Designing a nanobody against a coenzyme A pyrophosphatase: a round-by-round tutorial

The site treated here poses a mixed chemical problem. It lies on a coenzyme A pyrophosphatase from an unclassified Elusimicrobiota bacterium, and it combines strands with neighbouring loops. Large aromatic side chains sit close to acidic ones, an arginine lies among them, and stretches of backbone offer hydrogen bonds of their own. A binder must therefore cover greasy surface, answer charge with opposite charge, and satisfy polar groups, all at once. The binder is a nanobody, a single antibody domain that makes most of its contacts through three loops, CDR1, CDR2 and CDR3.

Every structure and every change in binding described here was computed, and none has been checked by experiment.

Target sequence: MGDRPPFFWENDPVALEHIRSRLALIPARDEDAEGAYEAGVALLIAPGPQILLIRRAEHPADPWSGQIAFPGGGREACDSDLLATAIRETAEETGVTLSTGSLLGRLDDFRPRRPSLPDVLIRPFVFGLDAAVQTSFSNEVQYCLWTPLRRLTGSRGEREIEIRGSLLKTPSCLAGDGEVVWGITYRILSELFEKLGPVFP
Starting nanobody sequence: DVQLQASGGGSVQAGGSLRLSCVASQNISLFEAMGWYRQVPGSQRERVALINSYKPYYAGSVEGRFTISRDNAKNSIYLQMNNLKPEDSAVYYCRAISQNSYWGQGTQVTVSS

Predicted starting complex, target first:
């Protein structure tokens, strides 16, 4: 076995099939929305391996204003399901066009139970791409980052995060030098790494 | 490779002004965003201001006092810093973002009370 991870080769369809198989071994858990707002997010995995993250635009009413996140957003009437939501929002925010044919699987529904957050059900979808494609973006994001997974796993720790004037120490990782990943995004990343297993270097 | 050259730092008394400049070695219209970050010893770098093709973004502590701008013809971004306070003292870094992130060398800003 060479220096590379066993299933993340450039242009290797076996690697994508292996990811699909890993996600299928632990079936994703559904939750009832029970009147919560529904959101779909997209985890785009490309060779490297890399994952696409965004820095959200700043809006006063957005509880996740300016945070590092996955592409995604709230379900709209035009969306047939949350998969359609994730695909539409990814195209709008990043310019990346996803198809259902690139879907590798899902992660568990997540419904945060924090008084400071709105009541939302988040459904993450994992997509495999042949390359880290060029992004374009809307005014809903500040910028996009293709982030090596090794950077995320290698930077896990606790960090002080300034939130509205208060410093809070929280589990986090780094997408880059100015991009701390914490909160919901960190939790979803942690689930991804657990389900993909020890195939990371 | 992308090179960023930051300049314009210095010492000033509180209430004063400084203007930082950052010149890029290639066409800045190709970057998704550019910005200014600052760091005091023992702290993480924090975003001060960032500009993309849509609008500028500012840290709350500098909003109304600092203005970021870009000049594509000179491959440059600028940070106009007015009404400076001692807590603005830091090393300031410029940054360019595309698929990768590039950093300039820092320029020291020191604001005395």
């Amino acid at each position: 076995m060479g220096d590379r991870p066993p299933f993340f080769w450039e242009n290797d369809p076996v690697a994508l099939e292996h990811i699909r198989s890993r996600l299928a071994l632990i079936p994703a858990r559904d939750e009832d929305a029970e009147g919560a707002y529904e959101a779909g997010v997209a985890l785009l995995i490309a060779p490297g391996p890399q994952i696409l993250l965004i820095r959200r635009a700043e809006h006063p009413a957005d509880p996740w204003s300016g945070q590092i996140a996955f592409p995604g957003g709230g379900r709209e009437a035009c969306d047939s399901d949350l998969l359609a939501t994730a695909i539409r929002e990814t195209a709008e925010e990043t310019g990346v066009t996803l198809s259902t044919g690139s879907l590798l699987g899902r992660l568990d529904d997540f419904r945060p139970r924090r008084p400071s957050l709105p009541d939302v059900l988040i459904r993450p979808f994992v997509f495999g791409l042949d390359a880290a494609v060029q992004t374009s973006f809307s005014n809903e994001v500040q910028y996009c980052l293709w982030t090596p997974l090794r950077r995320l796993t290698g930077s896990r720790g606790e960090r002080e995060i300034e939130i509205r004037g208060s410093l809070l120490k929280t589990p986090s990782c780094l997408a880059g030098d100015g991009e701390v990943v914490w909160g919901i995004t960190y939790r979803i990343l942690s689930e991804l790494f657990e389900k993909l297993g020890p195939v990371f270097p | 490779d992308v090179q960023l050259q930051a300049s314009g730092g210095g010492s000033v008394q509180a209430g004063g002004s400084l203007r930082l400049s950052c010149v890029a070695s290639q066409n800045i219209s190709l970057f998704e965003a550019m910005g200014w970050y600052r760091q005091v010893p023992g702290s993480q770098r924090e975003r001060v201001a960032l500009i993309n093709s849509y609008k500028p973004y500012y840290a709350g502590s500098v909003e109304g006092r600092f203005t970021i701008s870009r000049d594509n013809a000179k491959n440059s971004i600028y940070l106009q810093m007015n009404n400076l306070k001692p807590e603005d003292s830091a090393v300031y870094y410029c940054r360019a973002i595309s698929q990768n992130s590039y950093w300039g060398q820092g320029t020291q800003v020191t604001v005395s009370s």

Residues are numbered sequentially along each chain, not by an antibody scheme. In the starting model, two binder arginines paired with target acids: Arg47 with Glu58, and Arg95 with Glu179. Glu32 in CDR1 hydrogen-bonded to the target's Thr135 and to the backbone of Cys144, and it lay against Phe137. In CDR2, Tyr54 covered Phe137, Ser138 and Asn139, while Tyr57 covered Ala57, Glu58 and Gln142. Binder residues Ala33, Leu50 and Ile97 all rested on the target's Tyr143. Each round below applied one or two substitutions to the best design so far.

Round 1. Proline was put in place of Tyr54 in CDR2, and a second proline in place of Ser98 in CDR3. The double variant was predicted to bind far worse, so the starting design was kept. Tyr54 had hydrogen-bonded to the backbone of Phe137 and covered Phe137, Ser138 and Asn139, whereas Ser98 only grazed Cys144. The model of the variant was too uncertain for its contacts to be read. Proline cannot replace tyrosine's ring or hydroxyl, and it stiffens the chain, which may have disturbed either loop. The two effects cannot be separated.

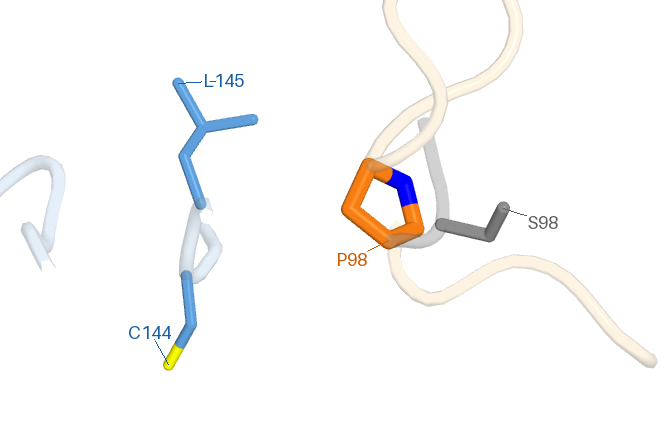
Proline in place of Ser98, laid onto the earlier design's pose, near target residues Cys144 and Leu145; the old side chain is gray, the new one orange and the target's residues blue. Only one of the repeated predictions is pictured each time, with dashes for its possible hydrogen bonds; the description keeps to bonds found in a majority of the models.

Round 2. Tyrosine was put in place of Asn100 in CDR3. Predicted affinity was higher, and this became the best design so far. Asn100 had made no lasting contact with the target. Tyr100 hydrogen-bonded to Gln50 and lay against both Gln50 and Trp146. Its neighbour Gln99 also gained contacts, including packing on Gln134 and a backbone-to-backbone hydrogen bond with Trp146. A likely reason is that tyrosine offers an aromatic face for Trp146 as well as a polar group for Gln50.

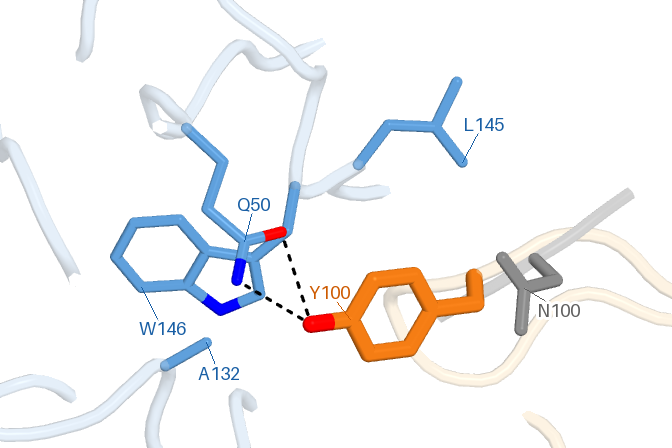
Tyrosine in place of Asn100, with target residues Gln50, Ala132, Leu145 and Trp146.

Round 3. Aspartate was put in place of Glu32 in CDR1. This variant scored far below the best design so far, which was left unchanged. Glu32 had hydrogen-bonded to Thr135 and to the backbone of Cys144 while resting on Phe137. No trustworthy placement came out for the aspartate version, so its contacts are unknown. Aspartate carries the same charge on a shorter side chain, and the lost reach may be what mattered.

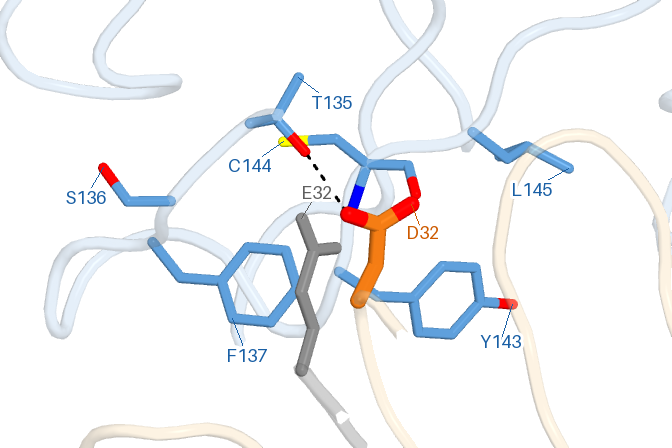
Aspartate in place of Glu32, with target residues Thr135, Ser136, Phe137, Tyr143, Cys144 and Leu145.

Round 4. Leucine was put in place of Tyr57 in CDR2. The change was predicted to diminish binding greatly, and it was not carried forward. Tyr57 had lain across the target's Glu58 and Gln142, two polar residues. The variant's pose could not be modelled with confidence. Leucine is greasy but has neither an aromatic ring nor a hydroxyl, so it probably suits these polar neighbours less well.

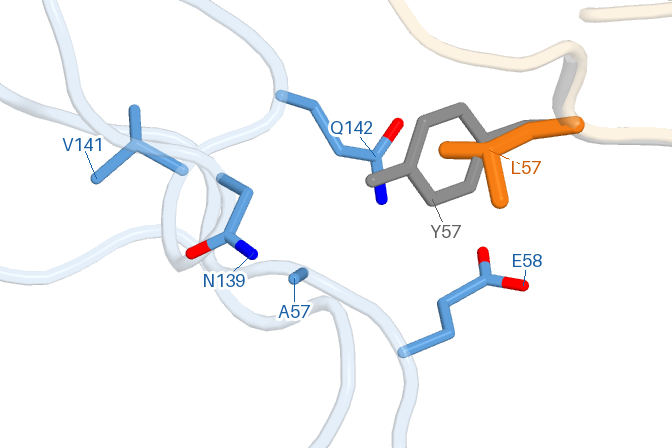
Leucine in place of Tyr57, laid onto the earlier design's pose, with target residues Ala57, Glu58, Asn139, Val141 and Gln142.

Round 5. Glutamine was put in place of Ser29 in CDR1, and asparagine in place of Tyr100 in CDR3. Together they were predicted to bind far worse, and the best design so far stood. The second substitution restored the starting residue at position 100, giving up a side chain that had touched Gln50 and Trp146. Ser29 had no lasting target contact to lose. The loss of the tyrosine ring fits the gain seen in round 2, but the share due to Gln29 is unknown, and the new pose was too doubtful to help.

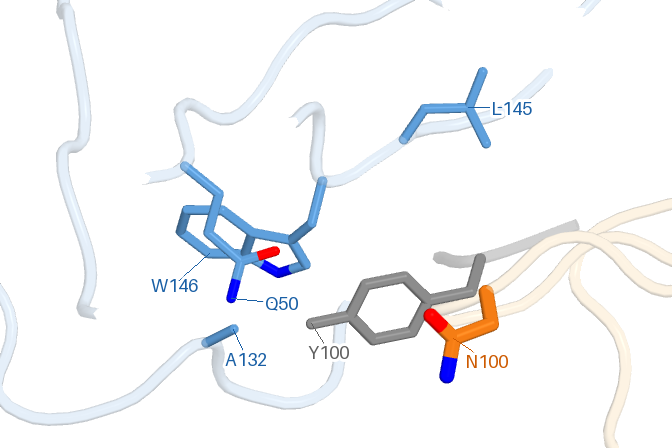
Asparagine in place of Tyr100, laid onto the earlier design's pose, with target residues Gln50, Ala132, Leu145 and Trp146.

Round 6. Alanine was put in place of Tyr57 in CDR2, and tryptophan in place of Tyr100 in CDR3. Predicted affinity was far lower, so neither substitution was kept. Tyr57 had covered Glu58 and Gln142, and Tyr100 had engaged Gln50 and Trp146. The modelling settled on no dependable arrangement for the pair. Alanine is too small to cover what tyrosine covered, which may explain part of the loss. Whether tryptophan helped or hurt at position 100 cannot be told from this round.

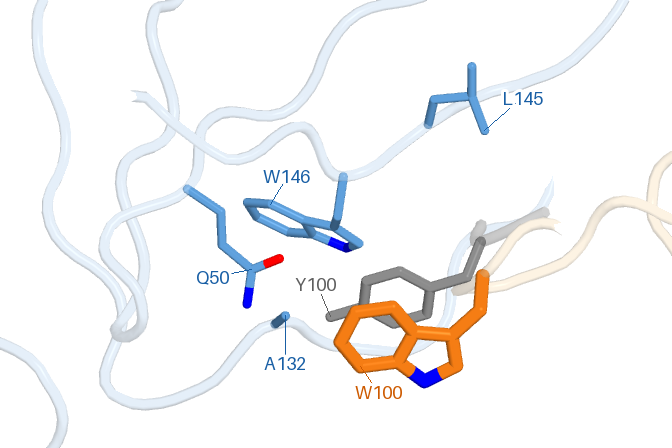
Tryptophan in place of Tyr100, laid onto the earlier design's pose, with target residues Gln50, Ala132, Leu145 and Trp146.

Round 7. Arginine was put in place of Ser53 in CDR2, and glycine in place of Gln99 in CDR3. The pair was predicted to boost binding and became the best design so far. Ser53 had only brushed Phe137, while Arg53 hydrogen-bonded to that residue's backbone. At position 99 the side-chain contacts with Gln134, Trp146 and the backbone of Thr135 disappeared, but the backbone hydrogen bond with Trp146 remained. Arginine's longer, polar side chain plausibly accounts for the new contact. The gain itself belongs to the pair, since neither substitution was tried alone.

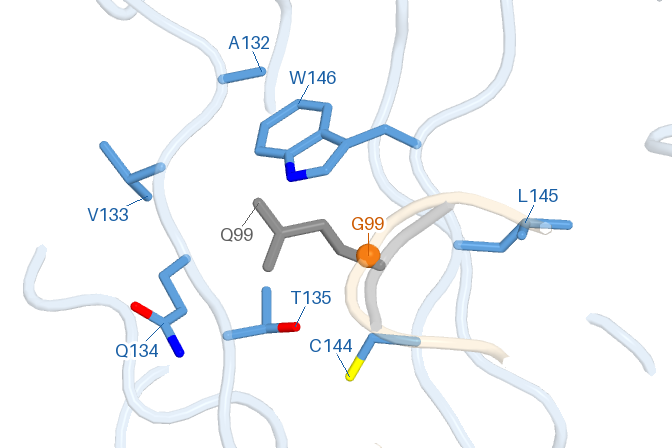
Glycine in place of Gln99, with target residues Ala132, Val133, Gln134, Thr135, Cys144, Leu145 and Trp146.

Round 8. Aspartate was put in place of Arg53, and isoleucine in place of Tyr54, side by side in CDR2. This design scored far below its parent and was set aside. Asp53 made only marginal contact with Phe137. Ile54 still lay against Phe137 and Asn139 but lost Ser138 and the hydrogen bond to the backbone of Phe137. The simplest inference is that losing both side-chain hydrogen bonds to Phe137 was costly. The binder's Arg47 also came near the target's Arg55, a pairing of like charges.

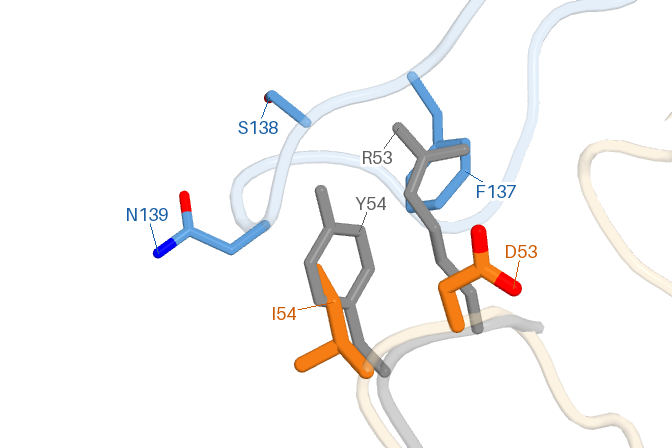
Isoleucine in place of Tyr54 and aspartate in place of Arg53, with target residues Phe137, Ser138 and Asn139.

Round 9. Methionine was put in place of Ile97, and histidine in place of Gly99, both in CDR3. The result was predicted to bind worse, and the best design so far was retained. Met97 still rested on Tyr143. His99 made new contacts with Ala132 and Val133, but the backbone hydrogen bond with Trp146 was gone. Further away, Glu32 lost its hydrogen bond to the backbone of Cys144, and Ala33 no longer touched Tyr143. A bulkier residue 99 may have shifted the binder slightly, though methionine's part is not isolated.

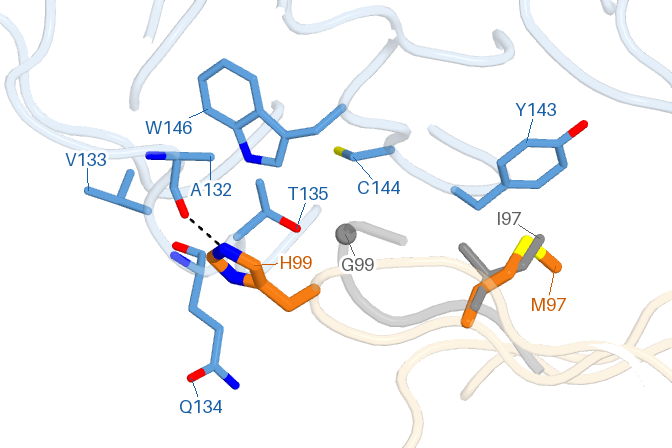
Histidine in place of Gly99 and methionine in place of Ile97, with target residues Ala132, Val133, Gln134, Thr135, Tyr143, Cys144 and Trp146.

Round 10. Glutamate was put in place of Ala33 in CDR1. Binding was predicted to be far weaker, so alanine stayed. Ala33 had sat against the ring of Tyr143. No reliable pose emerged for the variant. Glutamate is both larger and charged, and either property could fit poorly where a small, greasy side chain had met an aromatic ring.

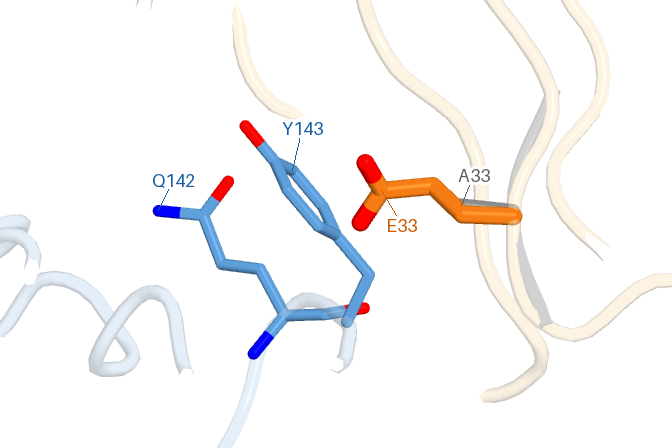
Glutamate in place of Ala33, laid onto the earlier design's pose, with target residues Gln142 and Tyr143.

Round 11. Phenylalanine was put in place of Arg95 in CDR3. Predicted affinity was lower, and the arginine was kept. Arg95 had formed a salt bridge with the target's Glu179, while Phe95 made no lasting contact. Some compensation appeared: the binder's Tyr37 hydrogen-bonded to Glu179, and Ile97 reached Leu145. It was evidently not enough in the prediction, probably because phenylalanine has no charge with which to answer glutamate.

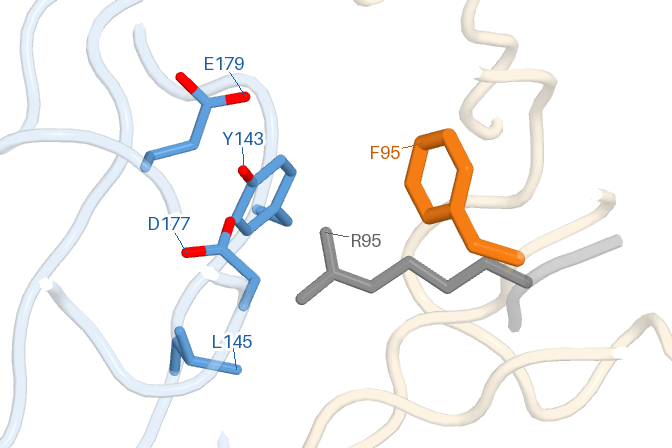
Phenylalanine in place of Arg95, with target residues Tyr143, Leu145, Asp177 and Glu179.

Round 12. Lysine was put in place of the same Arg95. This version, too, was predicted to bind worse, and the best design so far did not change. Lys95 kept the salt bridge with Glu179, so positive charge alone did not preserve the score. Arg47 again lay near the target's Arg55. The listed contacts do not clearly explain the drop.

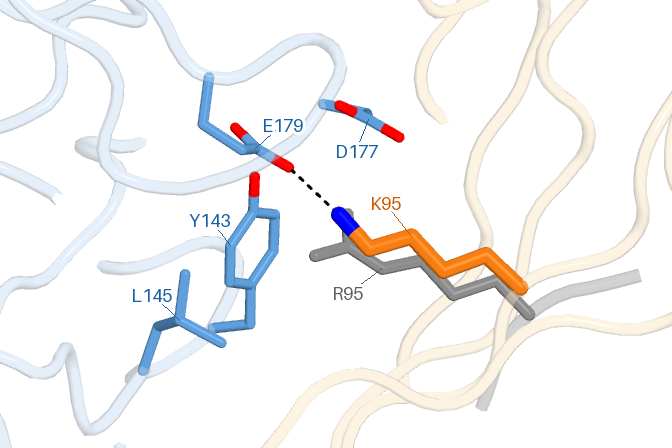
Lysine in place of Arg95, with target residues Tyr143, Leu145, Asp177 and Glu179.

Round 13. Isoleucine was put in place of Glu32 in CDR1, and phenylalanine in place of Tyr57 in CDR2. The combination scored far below the best design so far and went no further. Its modelled pose was not firm enough to interpret. Isoleucine's side chain cannot make the hydrogen bonds that Glu32 had made to Thr135 and Cys144, a probable handicap. Phenylalanine keeps tyrosine's ring but drops its hydroxyl, and its separate effect beside Glu58 and Gln142 remains unknown.

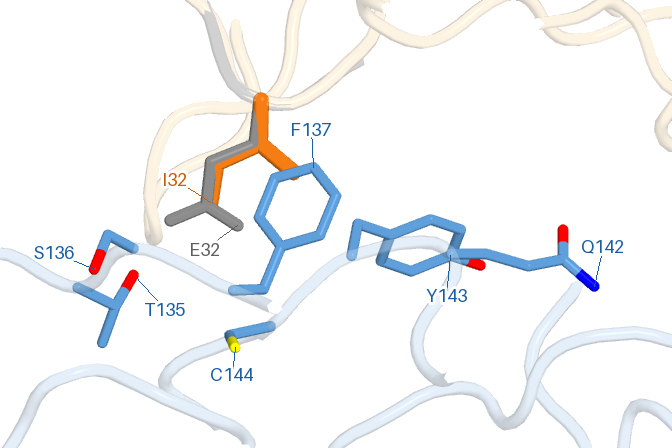
Isoleucine in place of Glu32, laid onto the earlier design's pose, with target residues Thr135, Ser136, Phe137, Gln142, Tyr143 and Cys144.

Round 14. Glutamine was put in place of Glu32 in CDR1, and threonine in place of Pro56 in CDR2. The pair was predicted to diminish binding and was not adopted. Yet Gln32 kept the hydrogen bonds to Thr135 and the backbone of Cys144, added one to the backbone of Thr135, and still lay against Phe137. Neither Pro56 nor Thr56 had lasting target contact. The contacts therefore do not explain the loss, and neither substitution can be blamed on its own.

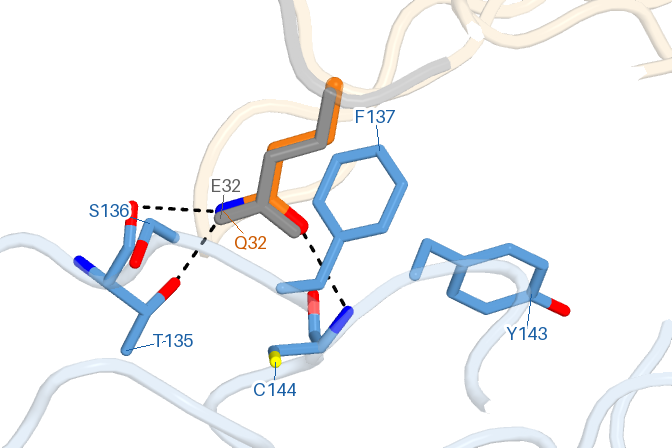
Glutamine in place of Glu32, with target residues Thr135, Ser136, Phe137, Tyr143 and Cys144.

Round 15. Asparagine was put in place of Tyr54 in CDR2. Predicted affinity was essentially unchanged, and the best design so far kept its tyrosine. This is instructive, because Asn54 lost every steady contact that Tyr54 had made with Phe137, Ser138 and Asn139. Arg53 moved into contact with Phe137, which may have made up for part of the loss. A long list of contacts does not prove that a residue contributes much.

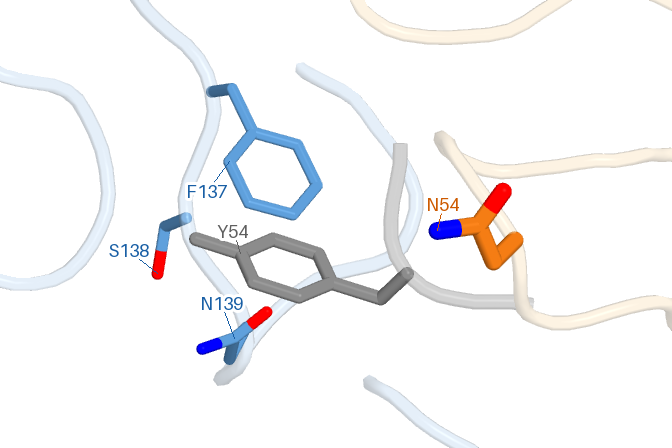
Asparagine in place of Tyr54, with target residues Phe137, Ser138 and Asn139.

Round 16. Methionine was put in place of Ile97, and tyrosine in place of Gly99, in CDR3. The double variant was predicted to bind far worse and was dropped. Met97 stayed on Tyr143, and Tyr99 touched Ala132, Val133 and Gln134. In exchange, the backbone hydrogen bond with Trp146 vanished, Glu32 lost its hydrogen bonds to Thr135 and Cys144, and Ala33 left Tyr143. Round 9 carried the same methionine with a smaller histidine and lost less, so bulk at position 99 is a reasonable suspect.

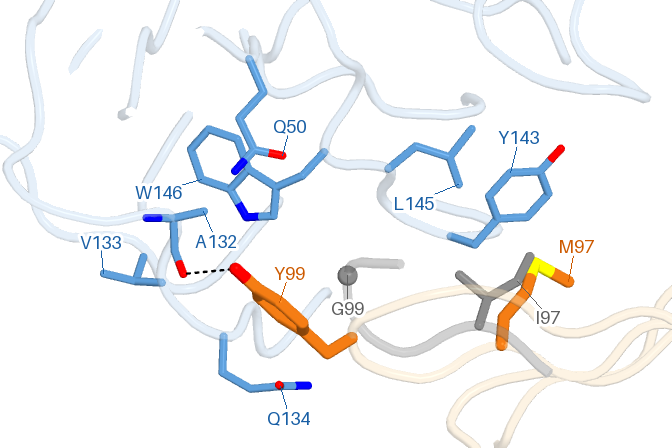
Tyrosine in place of Gly99 and methionine in place of Ile97, with target residues Gln50, Ala132, Val133, Gln134, Tyr143, Leu145 and Trp146.

Round 17. Arginine was put in place of Tyr57 in CDR2, and glutamine in place of Tyr100 in CDR3. Together they were predicted to bind far worse, leaving the best design so far in place. The variant had no pose that could be trusted. Both substitutions removed an aromatic ring, one from beside Glu58 and Gln142 and the other from beside Gln50 and Trp146. That shared loss may matter more than the polarity gained, but the round does not divide the blame.

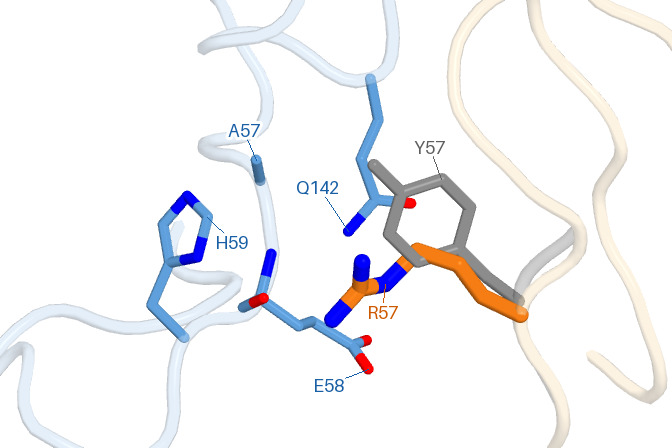
Arginine in place of Tyr57, laid onto the earlier design's pose, with target residues Ala57, Glu58, His59 and Gln142.

Round 18. Isoleucine was put in place of Phe31, and glutamine in place of Glu32, neighbours in CDR1. The pair scored above the best design so far and replaced it. Gln32 hydrogen-bonded to Thr135 and to the backbones of Thr135 and Cys144, and it rested on Phe137, just as in round 14. Neither Phe31 nor Ile31 made lasting contact with the target. Since the same glutamine had accompanied a loss beside Thr56, the gain cannot be assigned to it alone, and the contacts do not show what isoleucine contributed.

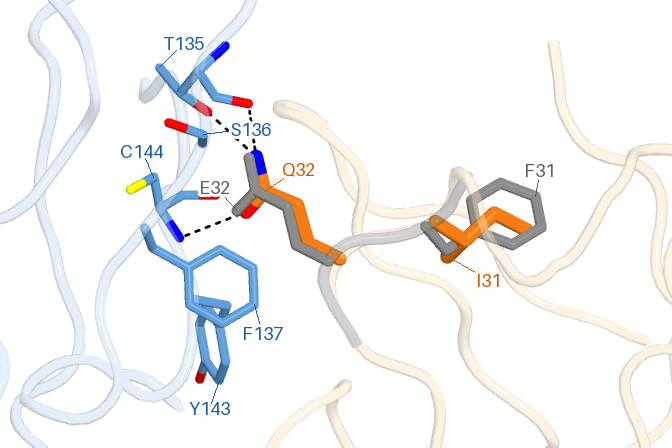
Glutamine in place of Glu32 and isoleucine in place of Phe31, with target residues Thr135, Ser136, Phe137, Tyr143 and Cys144.

The design from round 18 was the overall best, and it was predicted to bind far better than the starting nanobody. It carried Ile31, Gln32, Arg53, Gly99 and Tyr100, and its interface was modelled with confidence. It also had Arg47 near the target's Arg55, so that like-charge contact did not by itself mark a poor design.

Final nanobody sequence: DVQLQASGGGSVQAGGSLRLSCVASQNISLIQAMGWYRQVPGSQRERVALINRYKPYYAGSVEGRFTISRDNAKNSIYLQMNNLKPEDSAVYYCRAISGYSYWGQGTQVTVSS

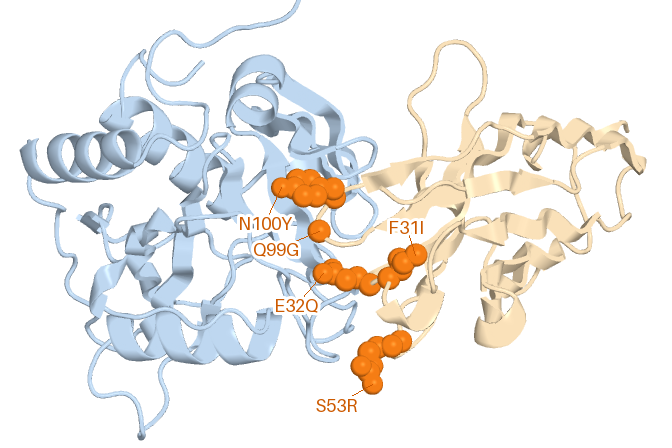
The whole final complex, with the target in pale blue, the binder in pale orange, and the side chains that differ from the start as orange spheres.

What this target wants from a binder, so far as the predictions show, begins with CDR3. At position 100 they favor tyrosine, which meets Gln50 and Trp146. Asparagine was weaker there, while tryptophan and glutamine were tested only beside other changes. At position 95 they favor arginine facing Glu179: phenylalanine and lysine each scored lower alone, so charge seems useful but not sufficient. At position 99, glycine was part of a winning pair, and bulkier histidine and tyrosine accompanied losses, always with methionine at 97.

In CDR1, position 32 appears to want a side chain long enough and polar enough to reach Thr135 and Cys144. Aspartate was much worse alone, and glutamine did well only with Ile31. Position 33 favors small alanine against Tyr143, and a large, charged glutamate is best avoided.

In CDR2, tyrosine at 57 is favored over Glu58 and Gln142. Leucine alone was much worse, and alanine, phenylalanine and arginine all appeared in much weaker pairs. Arginine at 53 looks useful for the backbone of Phe137, though it was never isolated. Position 54 is more forgiving, since asparagine matched tyrosine, but proline and isoleucine there came with large losses in paired changes.

Arg47 against Glu58, Leu50 on Tyr143, Asn52 at Phe137 and Gln142, and Trp103 on Asp177 were never varied. Their contacts suggest keeping them, but their worth remains untested even in prediction.